# Shaping a nanobody against a viral envelope glycoprotein

Our target is a viral envelope glycoprotein, possibly a single domain of it: MELWDVGCALGEYKYNNKPVDRGQYLCLSRHVKTYTTAGKFAVGFIADHYVKNPEDMVPAAECYVRAYCYTGQPLDENGEYKLEPPPKPMTVKELQDWFVRECRYRRKISLD

Our starting nanobody, numbered sequentially rather than by an antibody scheme, is: QVQLQESGGGLVQAGGSLRLSCAASGSISSFDVVTWYRQAPGKQREWVATMRKSGTTYYASSVEGRFTLSRDNAKNTVYLQMNSLKPEDTAVYYCNLMNVFNSYWGQGTQVTVSS

Predicted complex (target, then binder):
């Protein structure tokens, strides 16, 4: 999701506990770094999509975030963004609401 | 690859206590978070409590002060002590062990609280 040329949110959904491979991890981490270097507020996340019955529909916004990284967090020893689980369970909706609030704030101060 | 088995559920009267266990087939020290969820019939799965690798704990407001997470890394087991149980705590309780790369679930244990 890209918002007002101020921010970018990138996500990967994993169905029914499927593992994340290193390539998926690095793709998200490095995209966040790239957008950050371009002056944007960026968020990279992995979410779990749980469907017990294949016919059930679970909205993407109600999925829980497995891990995320974002512009301005401390970098690891290699200068990379580290995706980490949130401190307590967080839905994609909650993450998106925070992302939108950050983008609105940043757009507002850039117009001043 | 890691197998989880919950136990300790059962039937208990309101005001009573139960201790749930979540036993892992391998080391639990490599996971970033341990989480208990519950699901009542006809409802969505609800977060109950989380313990981070550091030992820091977080609880849903509906259980805070009544439930306590703990773990024993030597036994590869996580515990949920449930005190002052209410009929609304009736659910299947699930244990989840997670890091960025992997997420494992048990099959659940039934807790039934009668009034």
């Amino acid at each position: 999701m890209e918002l007002w040329d101020v921010g970018c949110a990138l996500g990967e959904y994993k169905y029914n506990n499927k593992p994340v491979d290193r390539g998926q991890y690095l793709c998200l981490s490095r995209h966040v770094k790239t957008y950050t270097t371009a002056g944007k507020f960026a968020v990279g996340f992995i979410a779990d999509h749980y469907v017990k019955n294949p016919e059930d529909m679970v909205p993407a916004a109600e999925c829980y975030v497995r891990a995320y990284c974002y512009t301005g967090q401390p970098l690891d020893e290699n200068g990379e963004y580290k995706l980490e689980p949130p401190p307590k369970p967080m839905t994609v909706k909650e993450l998106q609401d925070w992302f939108v609030r950050e983008c609105r704030y940043r757009r507002k101060i850039s117009l001043d | 690859q890691v197998q989880l088995q919950e136990s300790g559920g059962g039937l208990v009267q309101a005001g009573g206590s139960l201790r749930l266990s979540c036993a892992a087939s391998g080391s639990i020290s490599s996971f970033d978070v341990v989480t208990w969820y519950r699901q009542a019939p006809g409802k969505q799965r609800e977060w109950v409590a989380t313990m981070r690798k550091s030992g820091t704990t977080y609880y849903a407001s509906s259980v805070e002060g009544r439930f306590t997470l703990s773990r024993d890394n030597a036994k590869n087991t996580v515990y949920l002590q449930m005190n002052s149980l209410k009929p609304e705590d009736t659910a299947v309780y699930y244990c989840n062990l997670m890091n960025v790369f992997n997420s494992y679930w048990g099959q659940g244990t039934q807790v039934t609280v009668s009034s």

Every structure and outcome here comes from a computer prediction, with nothing measured in the lab.

## The CDR loops

We begin with Y58P/N99F. The binder's Y58, in CDR2, rests against target P87 and K88, while its N99, in CDR3, grazes target R66. Predicted affinity decreases sharply, and no reliable pose emerges. Proline may distort the backbone, or phenylalanine may be too bulky, but this pair cannot tell us which.

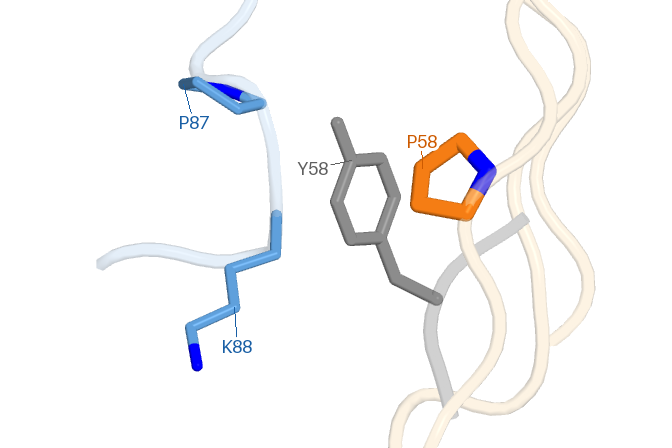
Y58P beside target P87 and K88, with the old side chain gray, the new one orange and the target's residues blue. The close-ups each come from a single predicted structure, whose polar contacts are dashed; the text goes by what most predictions agree on, which may be fewer bonds.

Back on the starting design, consider F101H. This CDR3 phenylalanine lies against target V20 and Y25, and its backbone hydrogen-bonds to target V20 and R66. The result is a large predicted loss, with no dependable placement. In this setting, a smaller, more polar ring may cover the hydrophobic patch less well.

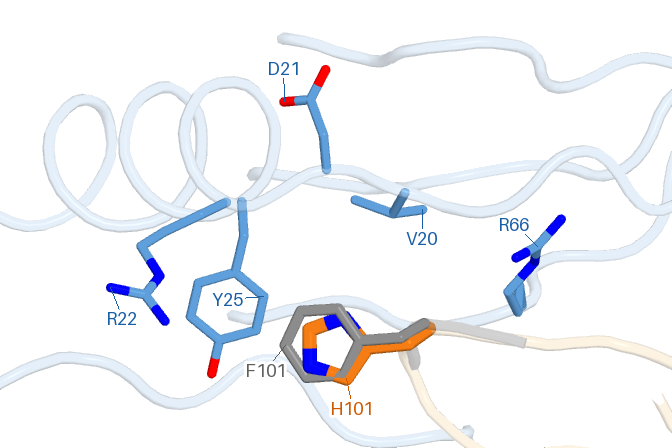
F101H near target V20, Y25 and R66.

F101Y/S103R changes the same ring along with the binder's S103, which brushes target N17 and R66. This variant is predicted to diminish binding greatly, and its pose is uncertain. Arginine could repel target R66, though tyrosine's added hydroxyl may also matter.

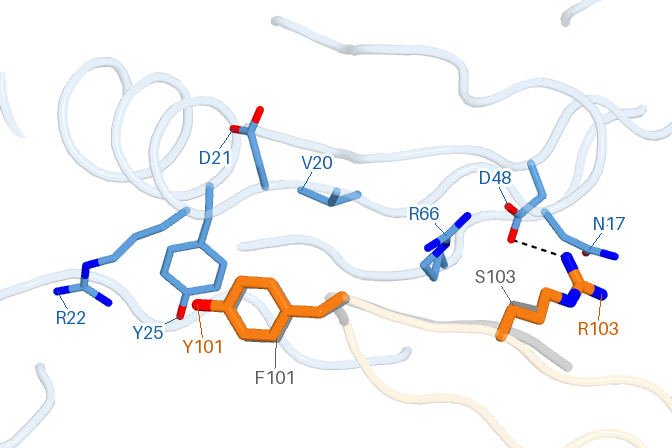
F101Y/S103R with target N17, V20, Y25, D48 and R66.

V100K/F101I pairs another edit of that ring with one at its neighbour V100, which nestles against target Y25, A67 and L83. Predicted affinity falls steeply, leaving no convincing complex. Putting a charge among hydrophobic groups is plausibly costly, as is giving up the flat ring.

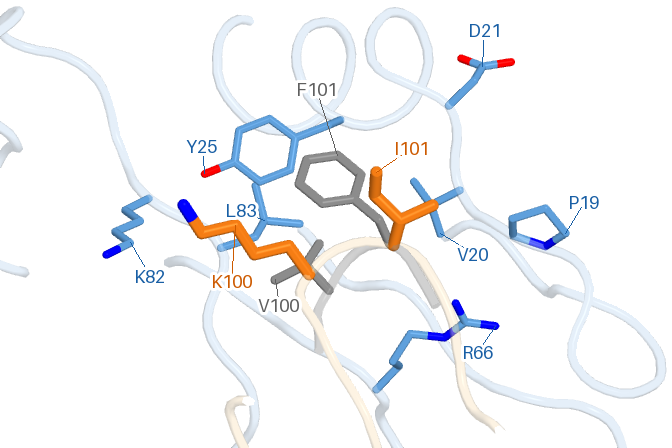
V100K/F101I laid onto the baseline's pose, near target V20, Y25, R66 and L83.

In CDR1, D32F/V33M enlarges two residues that lean on target P85. The pair is predicted to be strongly deleterious. We have no trustworthy contacts to inspect, so crowding is only a guess.

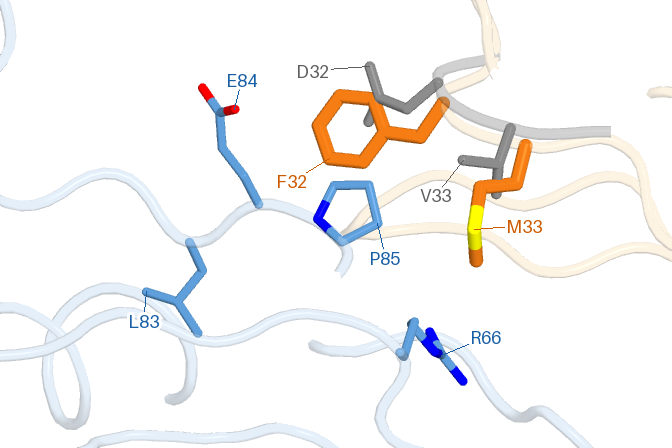
D32F/V33M beside target R66, L83, E84 and P85.

## Around the target's R66

Still on the starting design, M98A shortens a CDR3 side chain that presses against target R66. Predicted affinity increases, and this becomes our baseline.

A98 hardly reaches that arginine, but contacts appear elsewhere: binder Q44 and W47 settle against target E62 and Y64 respectively, and binder Y58 hydrogen-bonds to the backbone of target P87. Meanwhile, binder D32 eases off target P85, and binder W105 loses a hydrogen bond to target N17. Removing bulk probably lets the nanobody seat more comfortably overall.

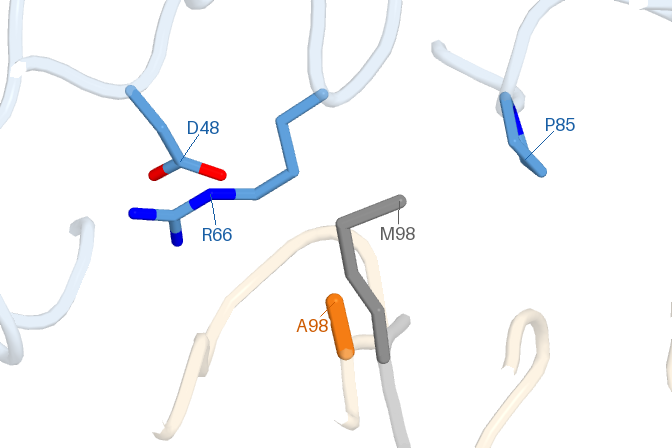
M98A with target D48, R66 and P85.

What about A98Q, a longer, polar side chain where alanine just skims target R66? It brings a predicted loss. Glutamine makes only glancing contact with target D48 and R66, and although some hydrogen bonds form elsewhere, the one from binder S103 to target D48 disappears. Together with methionine, this suggests that position 98 is better kept small.

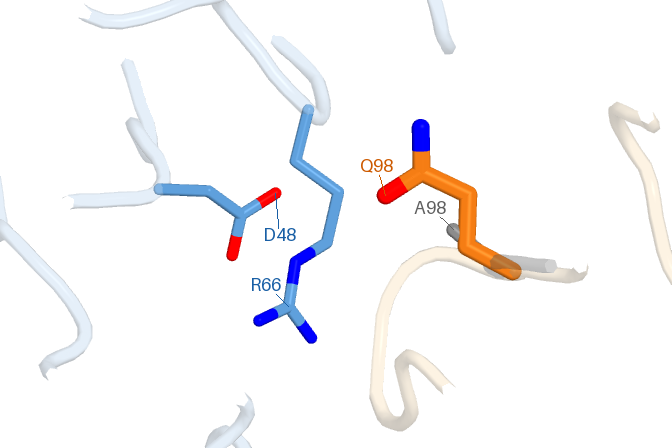
A98Q beside target D48 and R66.

S103K replaces that serine, which in the baseline bonds to target D48 and sits against target R66. The edit is predicted to diminish binding. Lysine forms a salt bridge with target D48, but also approaches the positive charge of R66. The pose shifts, and framework packing against target E62 and Y64 is lost. A salt bridge, it seems, need not pay for the disturbance around it.

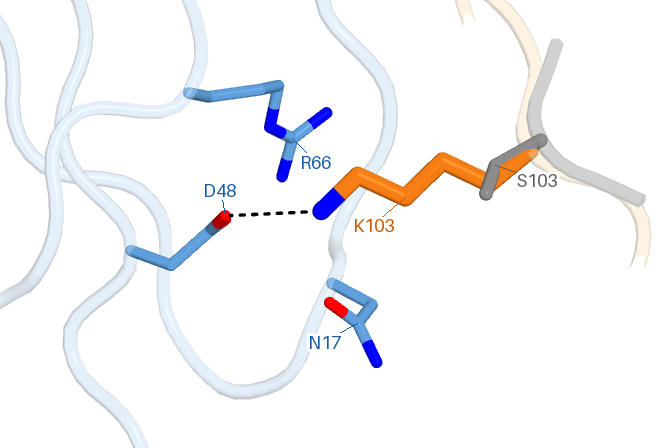
S103K near target N17, D48 and R66, with the old binder laid onto the new pose.

D32G/F101G removes two binder side chains, one in faint contact with target P85 and the other against target V20 and Y25. We get a large predicted loss and no settled pose. Lost ring packing and floppier loops are both reasonable suspects.

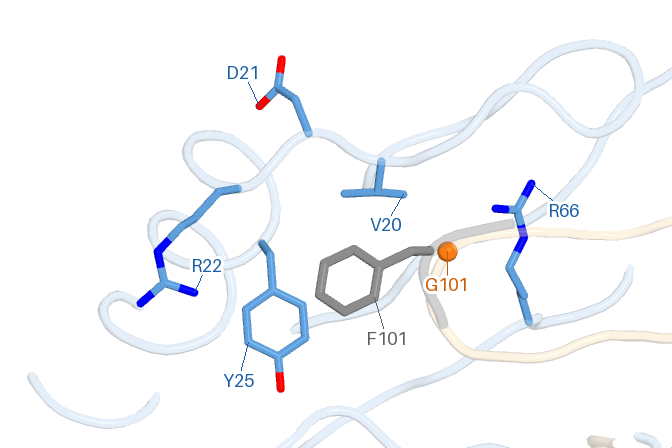
F101G near target V20, Y25 and R66.

Now take V100P/S103D. Binder V100 touches target Y25 and A67 and bonds through its backbone to target R66, while binder S103 bonds to target D48. Predicted affinity decreases dramatically, without a credible pose. Proline may reshape the loop, and aspartate may repel target D48.

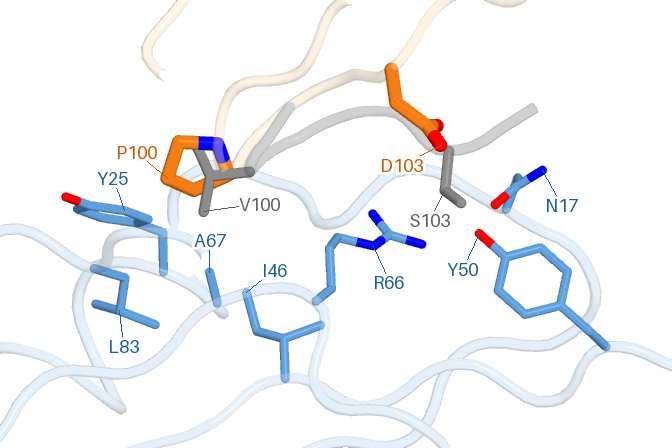
V100P/S103D with target N17, Y25, R66, A67 and L83.

N99L changes only the CDR3 asparagine that grazes target R66. It is predicted to be highly deleterious, and the nanobody cannot be placed reliably. So light a contact does not explain this. Both variants with a hydrophobic residue here fare badly, so perhaps asparagine supports the loop's own shape.

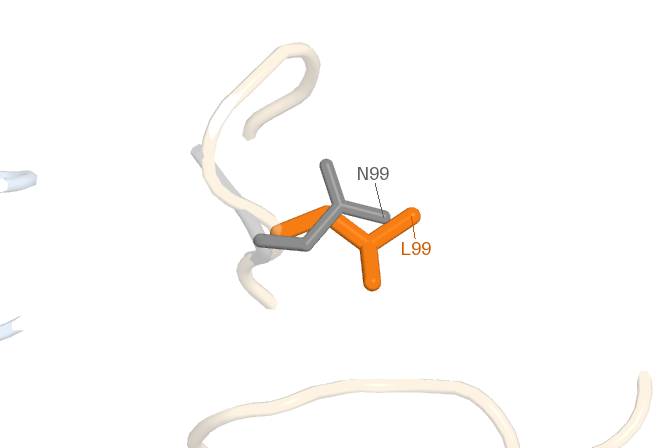
N99L, with no target residue close enough to be drawn.

## The proline-rich stretch and the CDR3 tip

Y58Q/F101H edits two loops of the M98A baseline. Binder Y58 hydrogen-bonds to the backbone of target P87, and binder F101 covers target V20 and Y25. The pair is predicted to boost binding, and both edits join the baseline.

Q58 keeps the bond to target P87. H101 retains the backbone bonds and the contact with target Y25, and trades packing against target V20 for another hydrogen bond to its backbone. Binder Y104 and W105 also gain packing against target N17 and D48 respectively.

Remember that F101H alone gives a large predicted loss on the starting design. Its effect seems to depend on A98, Q58 or both, and we cannot assign this gain to either new edit alone.

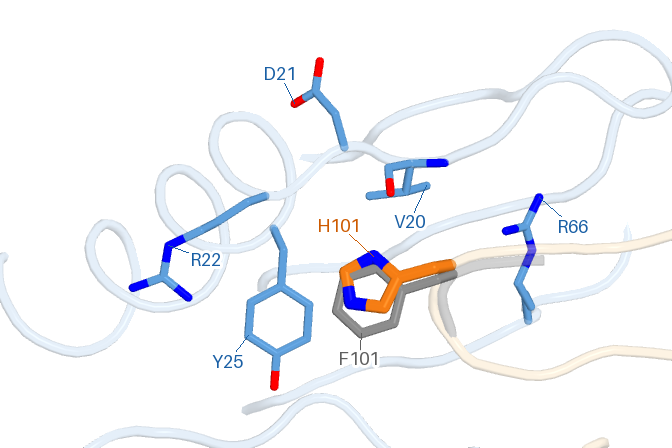
F101H among target V20, D21, R22, Y25 and R66.

R52D reverses the charge of a CDR2 arginine that hydrogen-bonds to the backbone of target P86 and P87. A large predicted loss follows, with no clear pose. Backbone carbonyls need a hydrogen-bond donor, and aspartate's lack of one is the likely trouble.

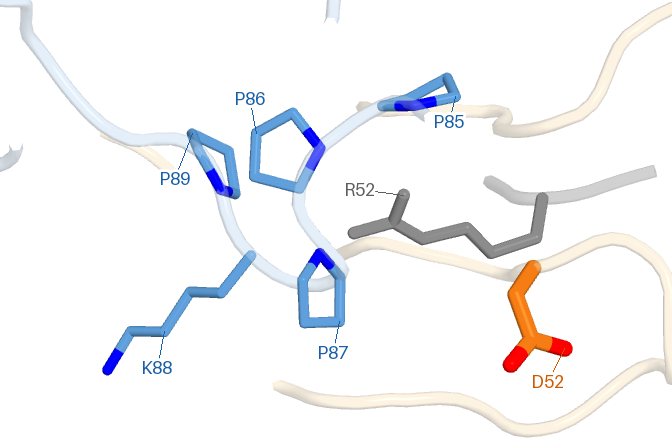
R52D beside the target stretch from P85 to P89.

Nearby in CDR2, T50K lengthens a residue resting on target P89. Predicted affinity decreases steeply. Lysine keeps that contact and even bonds to the backbone of target P86. However, binder R45 trades its hydrogen bond to target Y50 for packing, and binder Y94 and W105 lose packing against target Y50 and D48 respectively. Accommodating lysine may unsettle the framework's fit.

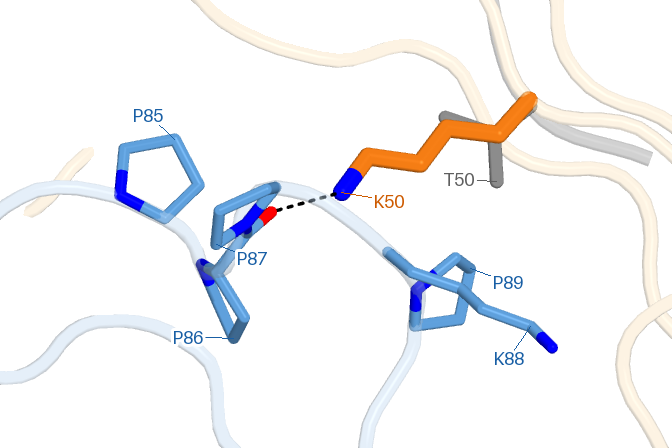
T50K with target P86, P89 and their neighbours.

R52E puts glutamate, longer than aspartate, in place of the arginine that bonds to target P86 and P87. This is predicted to diminish binding severely, and the pose is unresolved. Extra reach apparently cannot make up for a missing donor and a reversed charge.

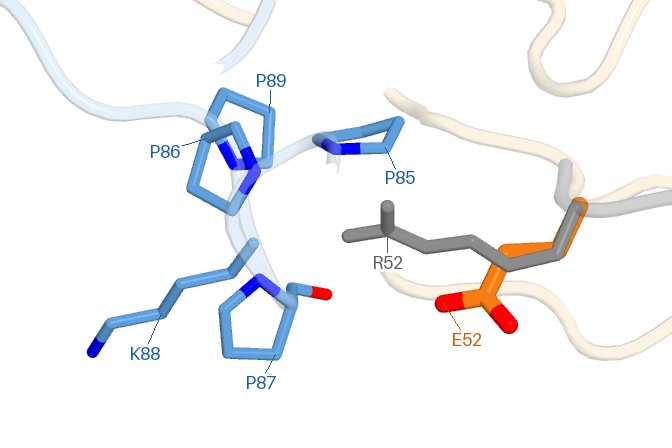
R52E alongside target P85 through P89.

N102Q adds a methylene to a CDR3 residue that lightly meets target P19 and R66. The outcome is a predicted loss. Glutamine makes the same faint contacts, so they offer no explanation.

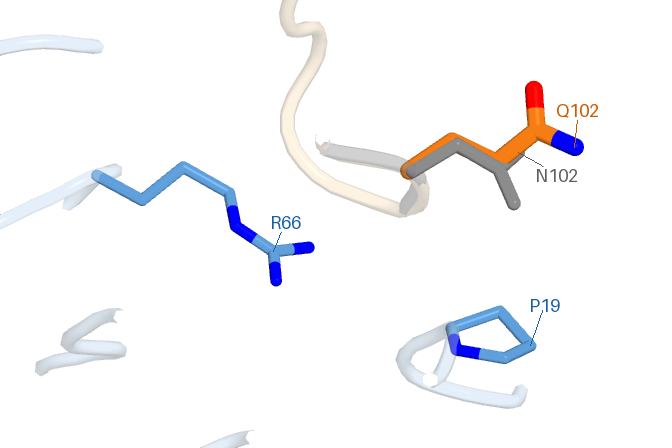
N102Q near target P19 and R66.

## The whole interface

The best design carries Y58Q/M98A/F101H: QVQLQESGGGLVQAGGSLRLSCAASGSISSFDVVTWYRQAPGKQREWVATMRKSGTTQYASSVEGRFTLSRDNAKNTVYLQMNSLKPEDTAVYYCNLANVHNSYWGQGTQVTVSS

Its predicted gain over the start is large, although the modelled interface is only moderately confident.

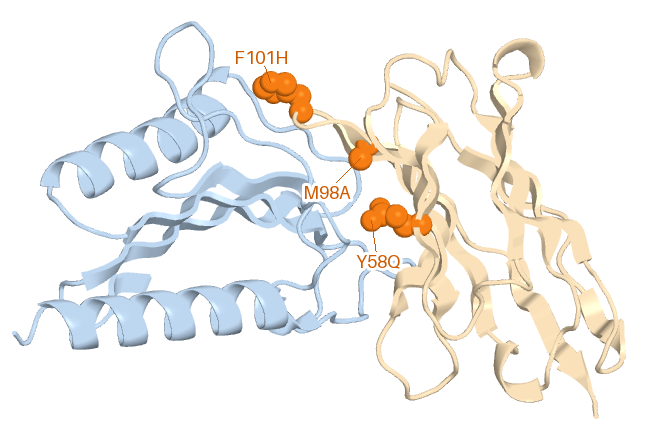
The final complex, with the target pale blue, the binder pale orange and the side chains changed by Y58Q/M98A/F101H as orange spheres.

So what does this target want? In the binder's CDR3, the predictions favor a small residue at 98, hydrophobic V100 against target Y25 and L83, and a ring at 101 against target Y25, with backbone bonds to target V20 and R66. Histidine is favored there in the company of A98 and Q58. Small, neutral S103 suits the oppositely charged target pair D48 and R66.

Along the target's prolines, the predictions favor compact binder residues at 33 and 50, with hydrogen-bond donors R52 and Q58 reaching the target backbone. The framework carries part of the interface too: binder Y37 and W47 meet target Y64, Q44 meets target E62, and R45, Y94 and W105 gather around target Y50.

The predictions argue against acids at binder position 52, lysine at 50 or 103, and longer side chains at 98. They also favor keeping the binder's N99 and N102, however little those residues touch the target.